# Substitutions at a nanobody's interface with GlpE

The target was the thiosulfate sulfurtransferase GlpE from Peptostreptococcaceae: MLIMNVNILNSRKISEMVKNNEFKLIIDLREEELYLVGHLPEAVNIPTGEINDNLEHIRSITNEGILLYCANGNQSVTVGKVLLLDGFNNIYSLANGIKNYKYELYK

The starting binder was a 117-residue nanobody: QLQLVESGGGLVQAGGSMRLSCAASGSVIPAYDGWHRQAPGKQRELVAAILGRTKHEDDSVKGRFTISRDNTKNTVYLQMNSLKVEDTAVYYCARPDWGSSPSPEYWGQGTQVTVSS

Predicted complex (target, then binder):
């Protein structure tokens, strides 16, 4: 059995990958009110509790190349593991969450 | 209650173009929108989808159909070019209601697209 892990990357590497359009989808797992205050470029908002009901919508867009992030980095790793078990690949998480993201945010 | 209304369908000759619209009542932030079609005697199939700014078009229509969204009009579009007779179908837009738990999927009534040879 192939064991796959979420790719946990720091703020600098994530920002480089965002600038280079290396993610097919960027998901902000926080509640909508936090997303509206500021989010990573190109991110869509799918709160953690809504992920399972929307797996097939996500899969219809892509099954790989997905960056997940939350406030502090814990929920994004957990959700990333769920995606890997459900057949997704190349899943990334922002280490320490958006609280420690030191680059431009969009509104 | 969320309502989706498709428009823009009709009769078109093969090789032609047509743009479908799906107007929605309510918020679209964040929004997944899907265009589906059902040809006579066939199962409904996903044709194109958009989530945020990321788009997907089914292989059967890639290069010919393009999904897009205008958030100021709360409307999603399907631009169909180089139409073929096999594209003849009823086209539906669909959207989940992410603000509800569980998240029901809402569907429009459909718009007929007929491609003549």
């Amino acid at each position: 059995m192939l064991i796959m892990n979420v790719n946990i990357l720091n703020s600098r590497k994530i920002s480089e990958m965002v600038k280079n359009n290396e993610f097919k989808l960027i998901i902000d797992l926080r509640e909508e009110e936090l997303y509206l205050v500021g989010h990573l470029p190109e991110a869509v908002n799918i709160p953690t509790g809504e992920i399972n009901d929307n797996l097939e919508h996500i899969r219809s867009i892509t099954n790989e190349g997905i960056l997940l992030y939350c406030a502090n980095g814990n929920q994004s790793v957990t959700v990333g593991k769920v995606l890997l078990l459900d057949g997704f690949n190349n899943i990334y998480s922002l280490a320490n969450g958006i609280k420690n993201y030191k680059y431009e945010l969009y509104k | 209650q969320l309502q989706l209304v498709e428009s823009g369908g009709g009769l078109v000759q093969a090789g032609g173009s047509m743009r479908l619209s799906c107007a929605a009542s309510g918020s679209v932030i964040p929004a997944y929108d899907g265009w589906h079609r059902q040809a006579p005697g066939k199962q409904r199939e996903l044709v194109a989808a958009i989530l945020g700014r990321t788009k997907h078009e089914d292989d059967s229509v890639k290069g010919r159909f393009t999904i897009s969204r205008d958030n100021t009009k709360n409307t999603v579009y399907l631009q169909m070019n180089s139409l073929k007779v096999e594209d003849t179908a009823v086209y539906y837009c669909a959207r989940p209601d992410w603000g509800s738990s569980p998240s029901p999927e809402y569907w429009g009534q459909g718009t007929q697209v007929t491609v003549s040879s």

The target site comprised helical residues Glu32, Leu36, Glu50, Asn54, His57, Ser60 and Ile61, strand residues Leu25, Val44, Asn45 and Ile46, and loop residues Lys24, Glu42 and Pro47. Numbering is sequential along each chain, without an antibody scheme. All structures and outcomes came from computational predictions, and none was measured.

## Trp98Phe and Gly99Ser

In the binder's CDR3, Trp98 lay against target Ile46 and Asn54, while Gly99 grazed Glu50. The binder bearing Trp98Phe and Gly99Ser was predicted to engage GlpE far more tightly, and became the parent.

Phe98 kept both partners and Ser99 made no steady contact, but binder Ser103 gained hydrogen bonds to Glu50 and Asn54, while binder His56 left Ile61. CDR3 may have settled better, though neither substitution could be credited alone.

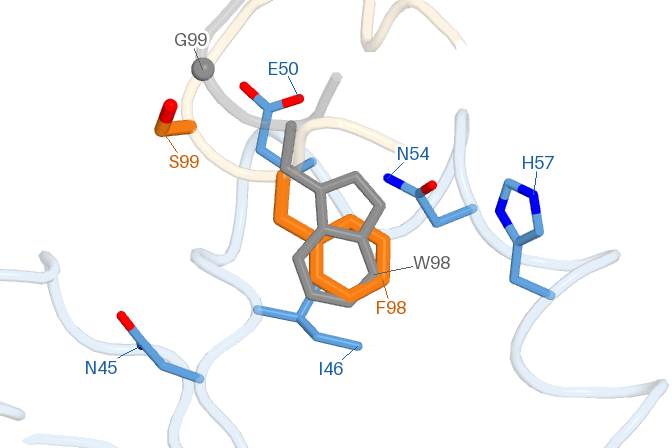
Trp98Phe and Gly99Ser near target Ile46, Glu50 and Asn54, with old side chains gray, new ones orange and target residues blue. These views use one predicted model apiece and draw its polar contacts as dashes; the text follows the consensus of the predictions, so the two can differ.

## Phe98Leu

Leucine replaced the new ring resting on target Ile46 and Asn54. Modelling Phe98Leu suggested far poorer binding.

The variant could not be placed reliably, so its contacts were unknown. A branched side chain may have been a poor replacement for a flat aromatic face.

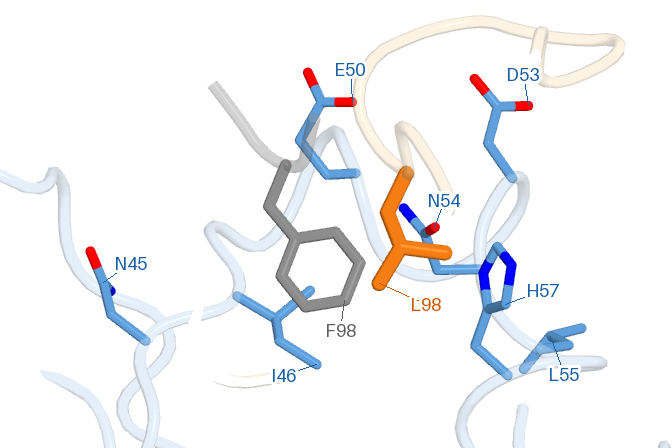
Phe98Leu, laid onto the parent's pose, near target Ile46 and Asn54.

## Glu105Tyr

Glu105, in CDR3, hydrogen-bonded to target His57. The Glu105Tyr variant's predicted grip was far looser than the parent's.

No dependable binding mode emerged. The bulky, neutral ring probably could not reproduce the carboxylate's interaction with the imidazole.

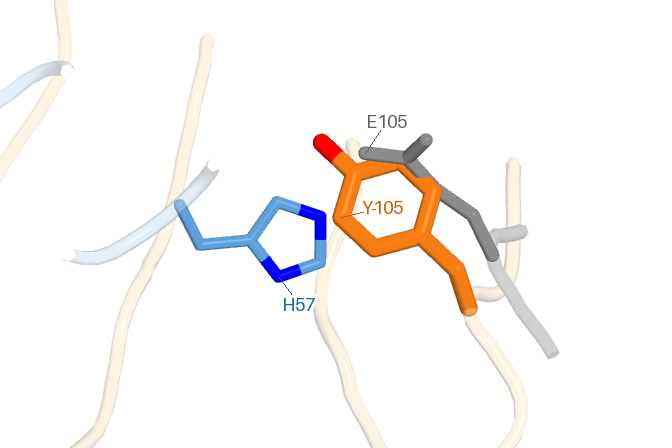
Glu105Tyr beside target His57.

## Arg53Gly and Glu105Asn

Arg53, in CDR2, formed a salt bridge with target Glu42 and a hydrogen bond to Asn21, while binder Glu105 bonded to His57. With Arg53Gly and Glu105Asn, the binder was predicted to hold GlpE far less firmly.

Its placement was uncertain. Removing two charged contacts was a plausible cause, but their shares could not be separated.

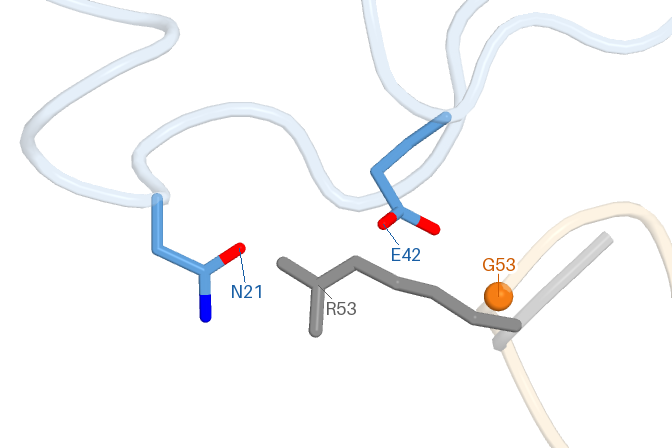
Arg53Gly with target Asn21 and Glu42.

## Gly52Leu and Phe98Tyr

Gly52, in CDR2, brushed target Val44, and binder Phe98 covered Ile46 and Asn54. Gly52Leu with Phe98Tyr produced far looser computed binding than the parent.

There was no trustworthy complex to inspect. Leucine may have crowded a tight spot, the added hydroxyl may have fitted poorly, or both.

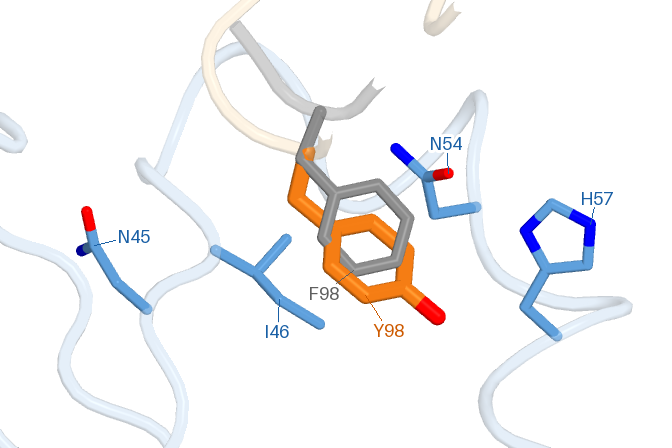
Phe98Tyr near target Ile46 and Asn54.

## Tyr32Lys

Tyr32, in CDR1, lay against target His57 and Ile61 and hydrogen-bonded to Ser60. Grafting Tyr32Lys onto the parent greatly loosened its predicted grip.

The binder found no convincing orientation. A flexible, charged chain presumably could not supply the ring's combination of broad packing and a well-placed hydrogen bond.

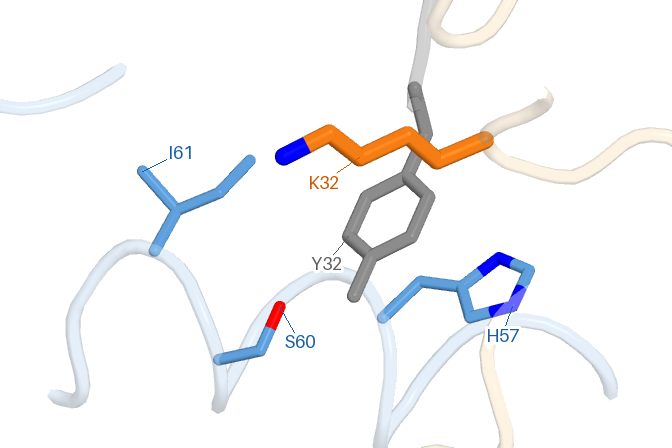
Tyr32Lys with target His57, Ser60 and Ile61.

## Ile50Trp

Ile50, in CDR2, made only glancing contact with target Ile61. The binder bearing Ile50Trp was predicted to engage GlpE far less tightly.

Its contacts could not be established, but the large indole may have lacked room.

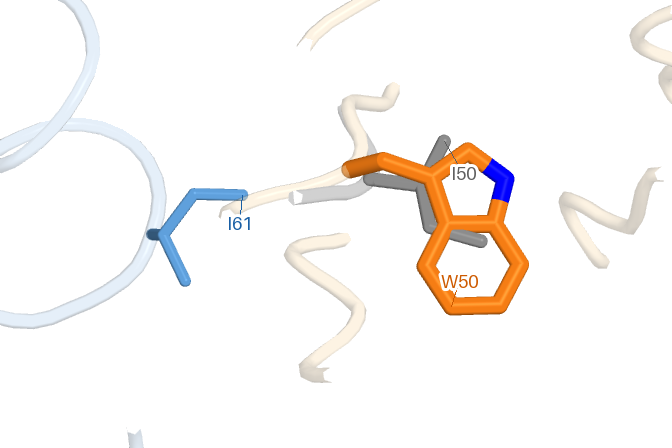
Ile50Trp, superimposed on the parent's pose, near target Ile61.

## Pro96Val

Pro96, early in CDR3, rested against target His57. Modelling Pro96Val suggested far better binding, and this variant became the parent.

Valine still met His57, and the differences lay elsewhere. Binder Ser101 and the Ser103 backbone gained hydrogen bonds to target Glu50, and binder Pro30 reached Tyr35. Meanwhile, binder Ile29 left Leu36 and Glu105 lost its bond to His57. Releasing proline's backbone constraint probably let CDR3 gather its donors around the Glu50 carboxylate.

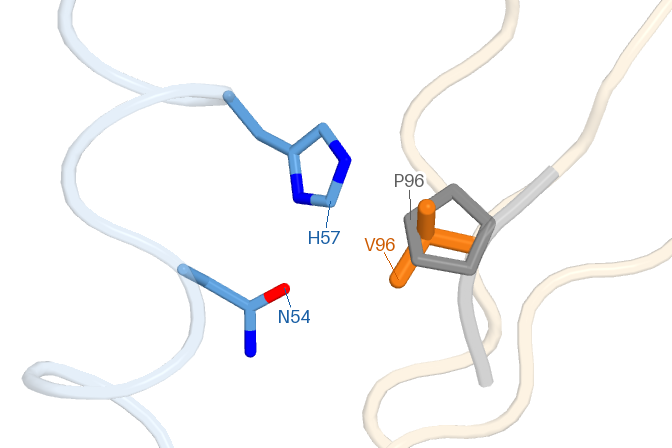
Pro96Val near target Asn54 and His57.

## Phe98Leu alongside Val96

In this parent, Phe98 still lay on target Ile46 and Asn54. The Phe98Leu variant's predicted grip was again far looser.

Leucine touched both residues, but the binder's Ser103 backbone lost its bond to Glu50. The ring may therefore have supported the loop's shape as well as covering the target.

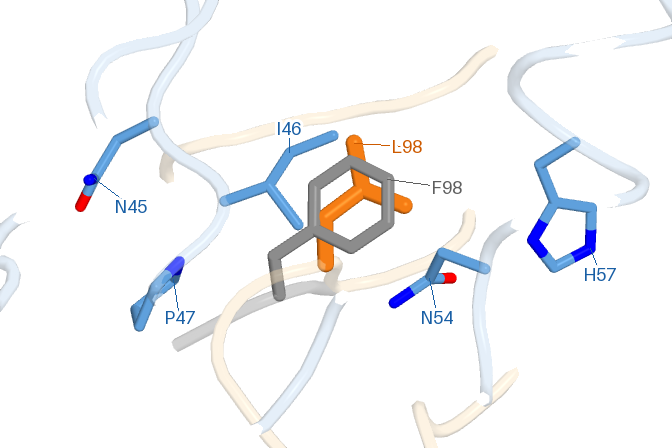
Phe98Leu near target Ile46, Pro47 and Asn54.

## Tyr32Trp and Thr54Ala

Binder Tyr32 contacted target His57, Ser60 and Ile61. Thr54, in CDR2, touched Lys24 and Ile61 and hydrogen-bonded to the Lys24 backbone. With Tyr32Trp and Thr54Ala, the binder was predicted to hold GlpE more firmly, and both were carried forward.

Trp32 preserved tyrosine's contacts and added a hydrogen bond to the His57 backbone, whereas Ala54 only skimmed the target. Binder His56 shifted from Ser60 to Ile61, and Pro30 left Tyr35. The indole seemed the likelier source of the gain, although this pair did not isolate it.

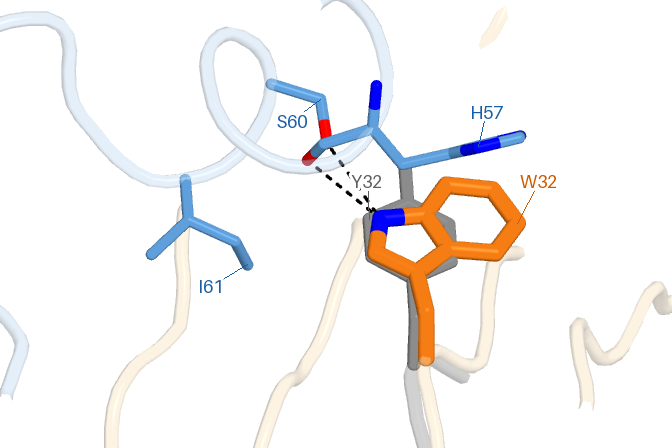
Tyr32Trp with target His57, Ser60 and Ile61.

## Trp32Tyr and Pro102Gly

Binder Trp32 bonded to target Ser60 and the His57 backbone, while Pro102, in CDR3, grazed Glu50. Trp32Tyr with Pro102Gly produced looser computed binding than the parent.

Tyr32 lacked the bond to His57. The Gly102 backbone bonded to Glu50, but binder Ser101 stopped doing so. This fitted a preference for tryptophan, though a more flexible CDR3 could also have contributed.

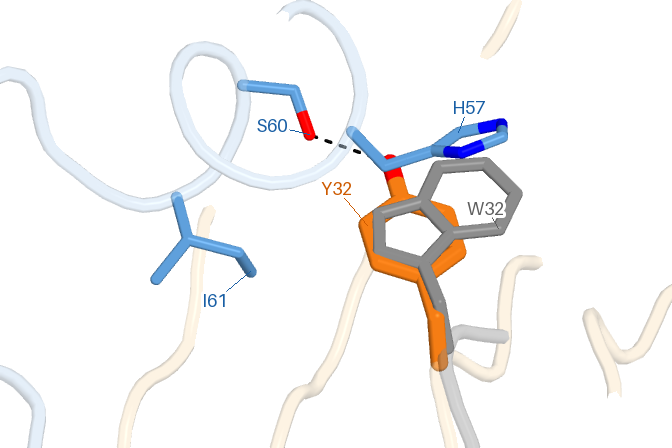
Trp32Tyr beside target His57, Ser60 and Ile61.

## Val28Thr

Val28, in CDR1, had no persistent target contact. Grafting Val28Thr onto the parent left its predicted grip about unchanged, and valine stayed.

Threonine made no steady contact either, which probably explained why a similarly sized polar residue mattered little.

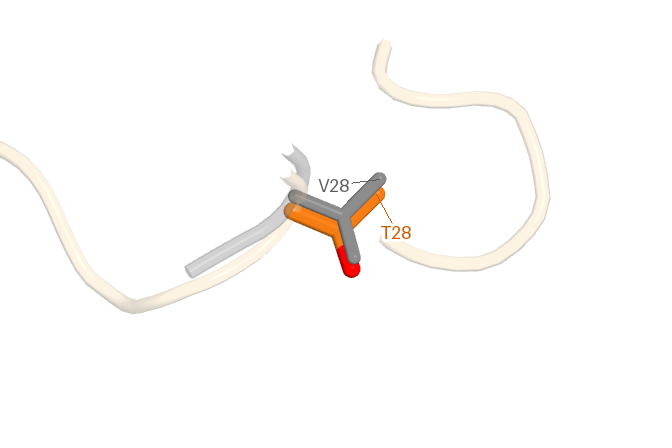
Val28Thr, with no target residue close enough to be drawn.

## Phe98Tyr

Phe98Tyr, now alone, added a hydroxyl to the ring against target Ile46 and Asn54. This binder was predicted to engage GlpE less tightly than the parent.

Tyrosine kept both partners, so the contacts did not explain the loss. Perhaps the hydroxyl shed water without gaining a hydrogen bond.

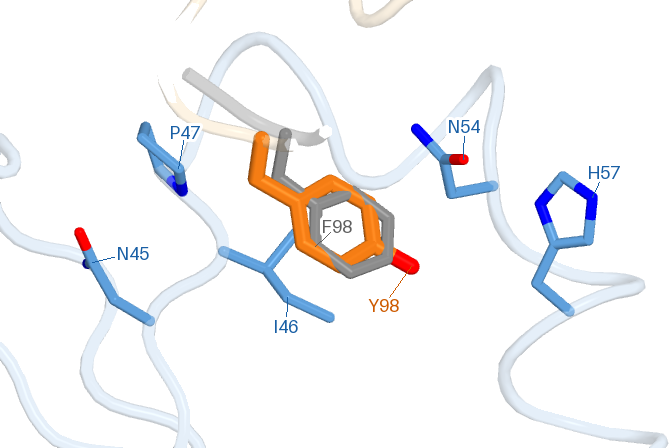
Phe98Tyr with target Ile46, Pro47 and Asn54.

## Ile29Leu and Trp32Phe

In CDR1, Ile29 now touched target Glu32 and Leu36, while Trp32 engaged His57, Ser60 and Ile61. Modelling Ile29Leu with Trp32Phe suggested far poorer binding.

Leu29 retained only Glu32. Phe32 still lay against His57 and Ile61, but both hydrogen bonds disappeared. A ring without a donor was probably insufficient, although losing Leu36 may also have mattered.

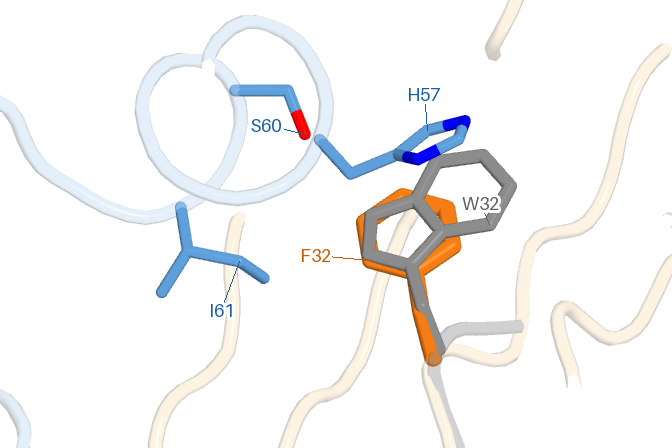
Trp32Phe with target His57, Ser60 and Ile61.

## Ile29Asn and Ala54Tyr

Binder Ile29 rested on target Glu32 and Leu36, and Ala54 lightly brushed Lys24, Leu25 and Ile61. With Ile29Asn and Ala54Tyr, the predicted grip was about the same, and the parent was retained.

Asn29 exchanged its packing for a hydrogen bond to Glu32. Tyr54 spread over Lys24, Leu25, Glu42 and Val44 and bonded to the backbones of Ile26 and Glu42. One substitution may have offset the other, or the new bonds merely repaid the cost of displacing water.

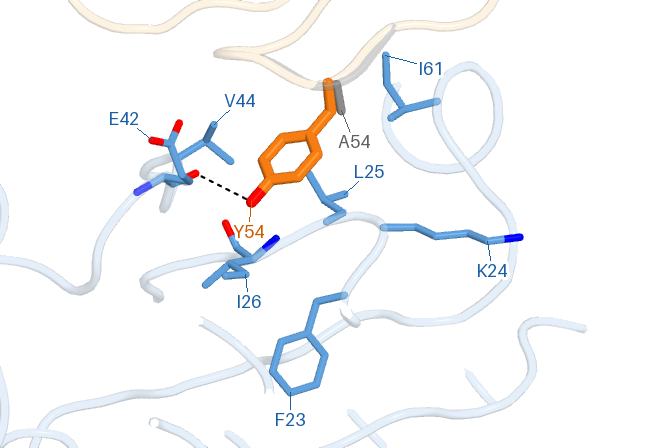
Ala54Tyr among target Lys24, Leu25, Ile26, Glu42 and Val44.

## Ile29Trp and Ser101Met

Binder Ile29 contacted target Glu32 and Leu36, and Ser101 hydrogen-bonded to Glu50. Ile29Trp with Ser101Met produced looser computed binding than the parent.

Trp29 lay against Tyr35 and Leu36, while Met101 touched Gly49 and Glu50 without the hydrogen bond. Replacing a hydroxyl with a nonpolar chain beside a carboxylate was a plausible cost, though the tryptophan's effect remained unresolved.

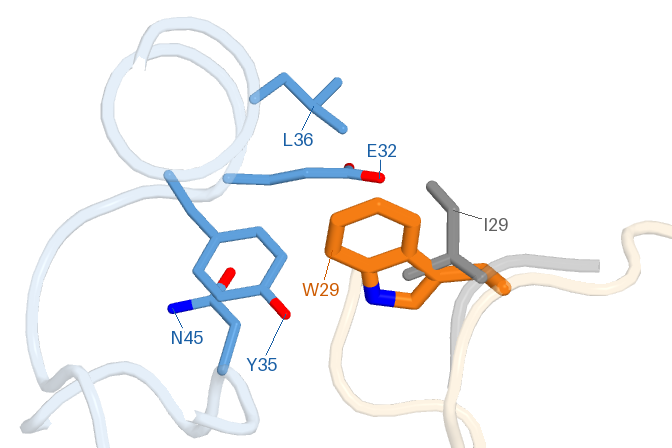
Ile29Trp near target Glu32, Tyr35 and Leu36.

## Tyr32Trp, Thr54Ala, Pro96Val, Trp98Phe and Gly99Ser together

The best design carried these five substitutions, had a confidently modelled interface and was predicted to bind far better than the starting nanobody.

Its sequence was: QLQLVESGGGLVQAGGSMRLSCAASGSVIPAWDGWHRQAPGKQRELVAAILGRAKHEDDSVKGRFTISRDNTKNTVYLQMNSLKVEDTAVYYCARVDFSSSPSPEYWGQGTQVTVSS

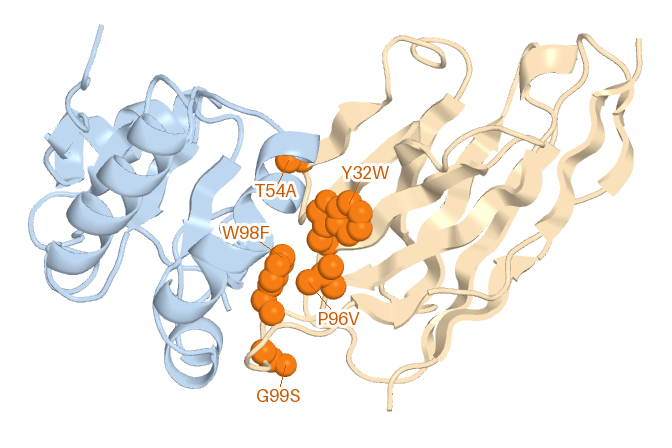
The whole final complex, with the target pale blue, the binder pale orange and side chains that differ from the start as orange spheres.

## What GlpE wants from a binder

The predictions favored two aromatic anchors on the binder. Position 32 suited a ring with a hydrogen-bond donor, tryptophan in the best design, against target His57, Ser60 and Ile61. Position 98 suited phenylalanine over leucine or tyrosine, against Ile46 and Asn54. Valine was favored over proline at 96, probably because it let binder Ser101 and Ser103 offer their donors to Glu50.

The best design also kept hydrophobic Leu51 on target Leu25, Val44 and Ile61, Ile29 against Glu32 and Leu36, His56 on Ile61, and positively charged Arg53 paired with Glu42, although none was varied alone.

The predictions argued against lysine at binder position 32, tryptophan at 50 and tyrosine at 105. Less directly, paired substitutions cautioned against phenylalanine at 32, bulk at 52, and removing Arg53 or the Ser101 hydroxyl. Extra contacts, as around position 54, did not guarantee tighter predicted binding.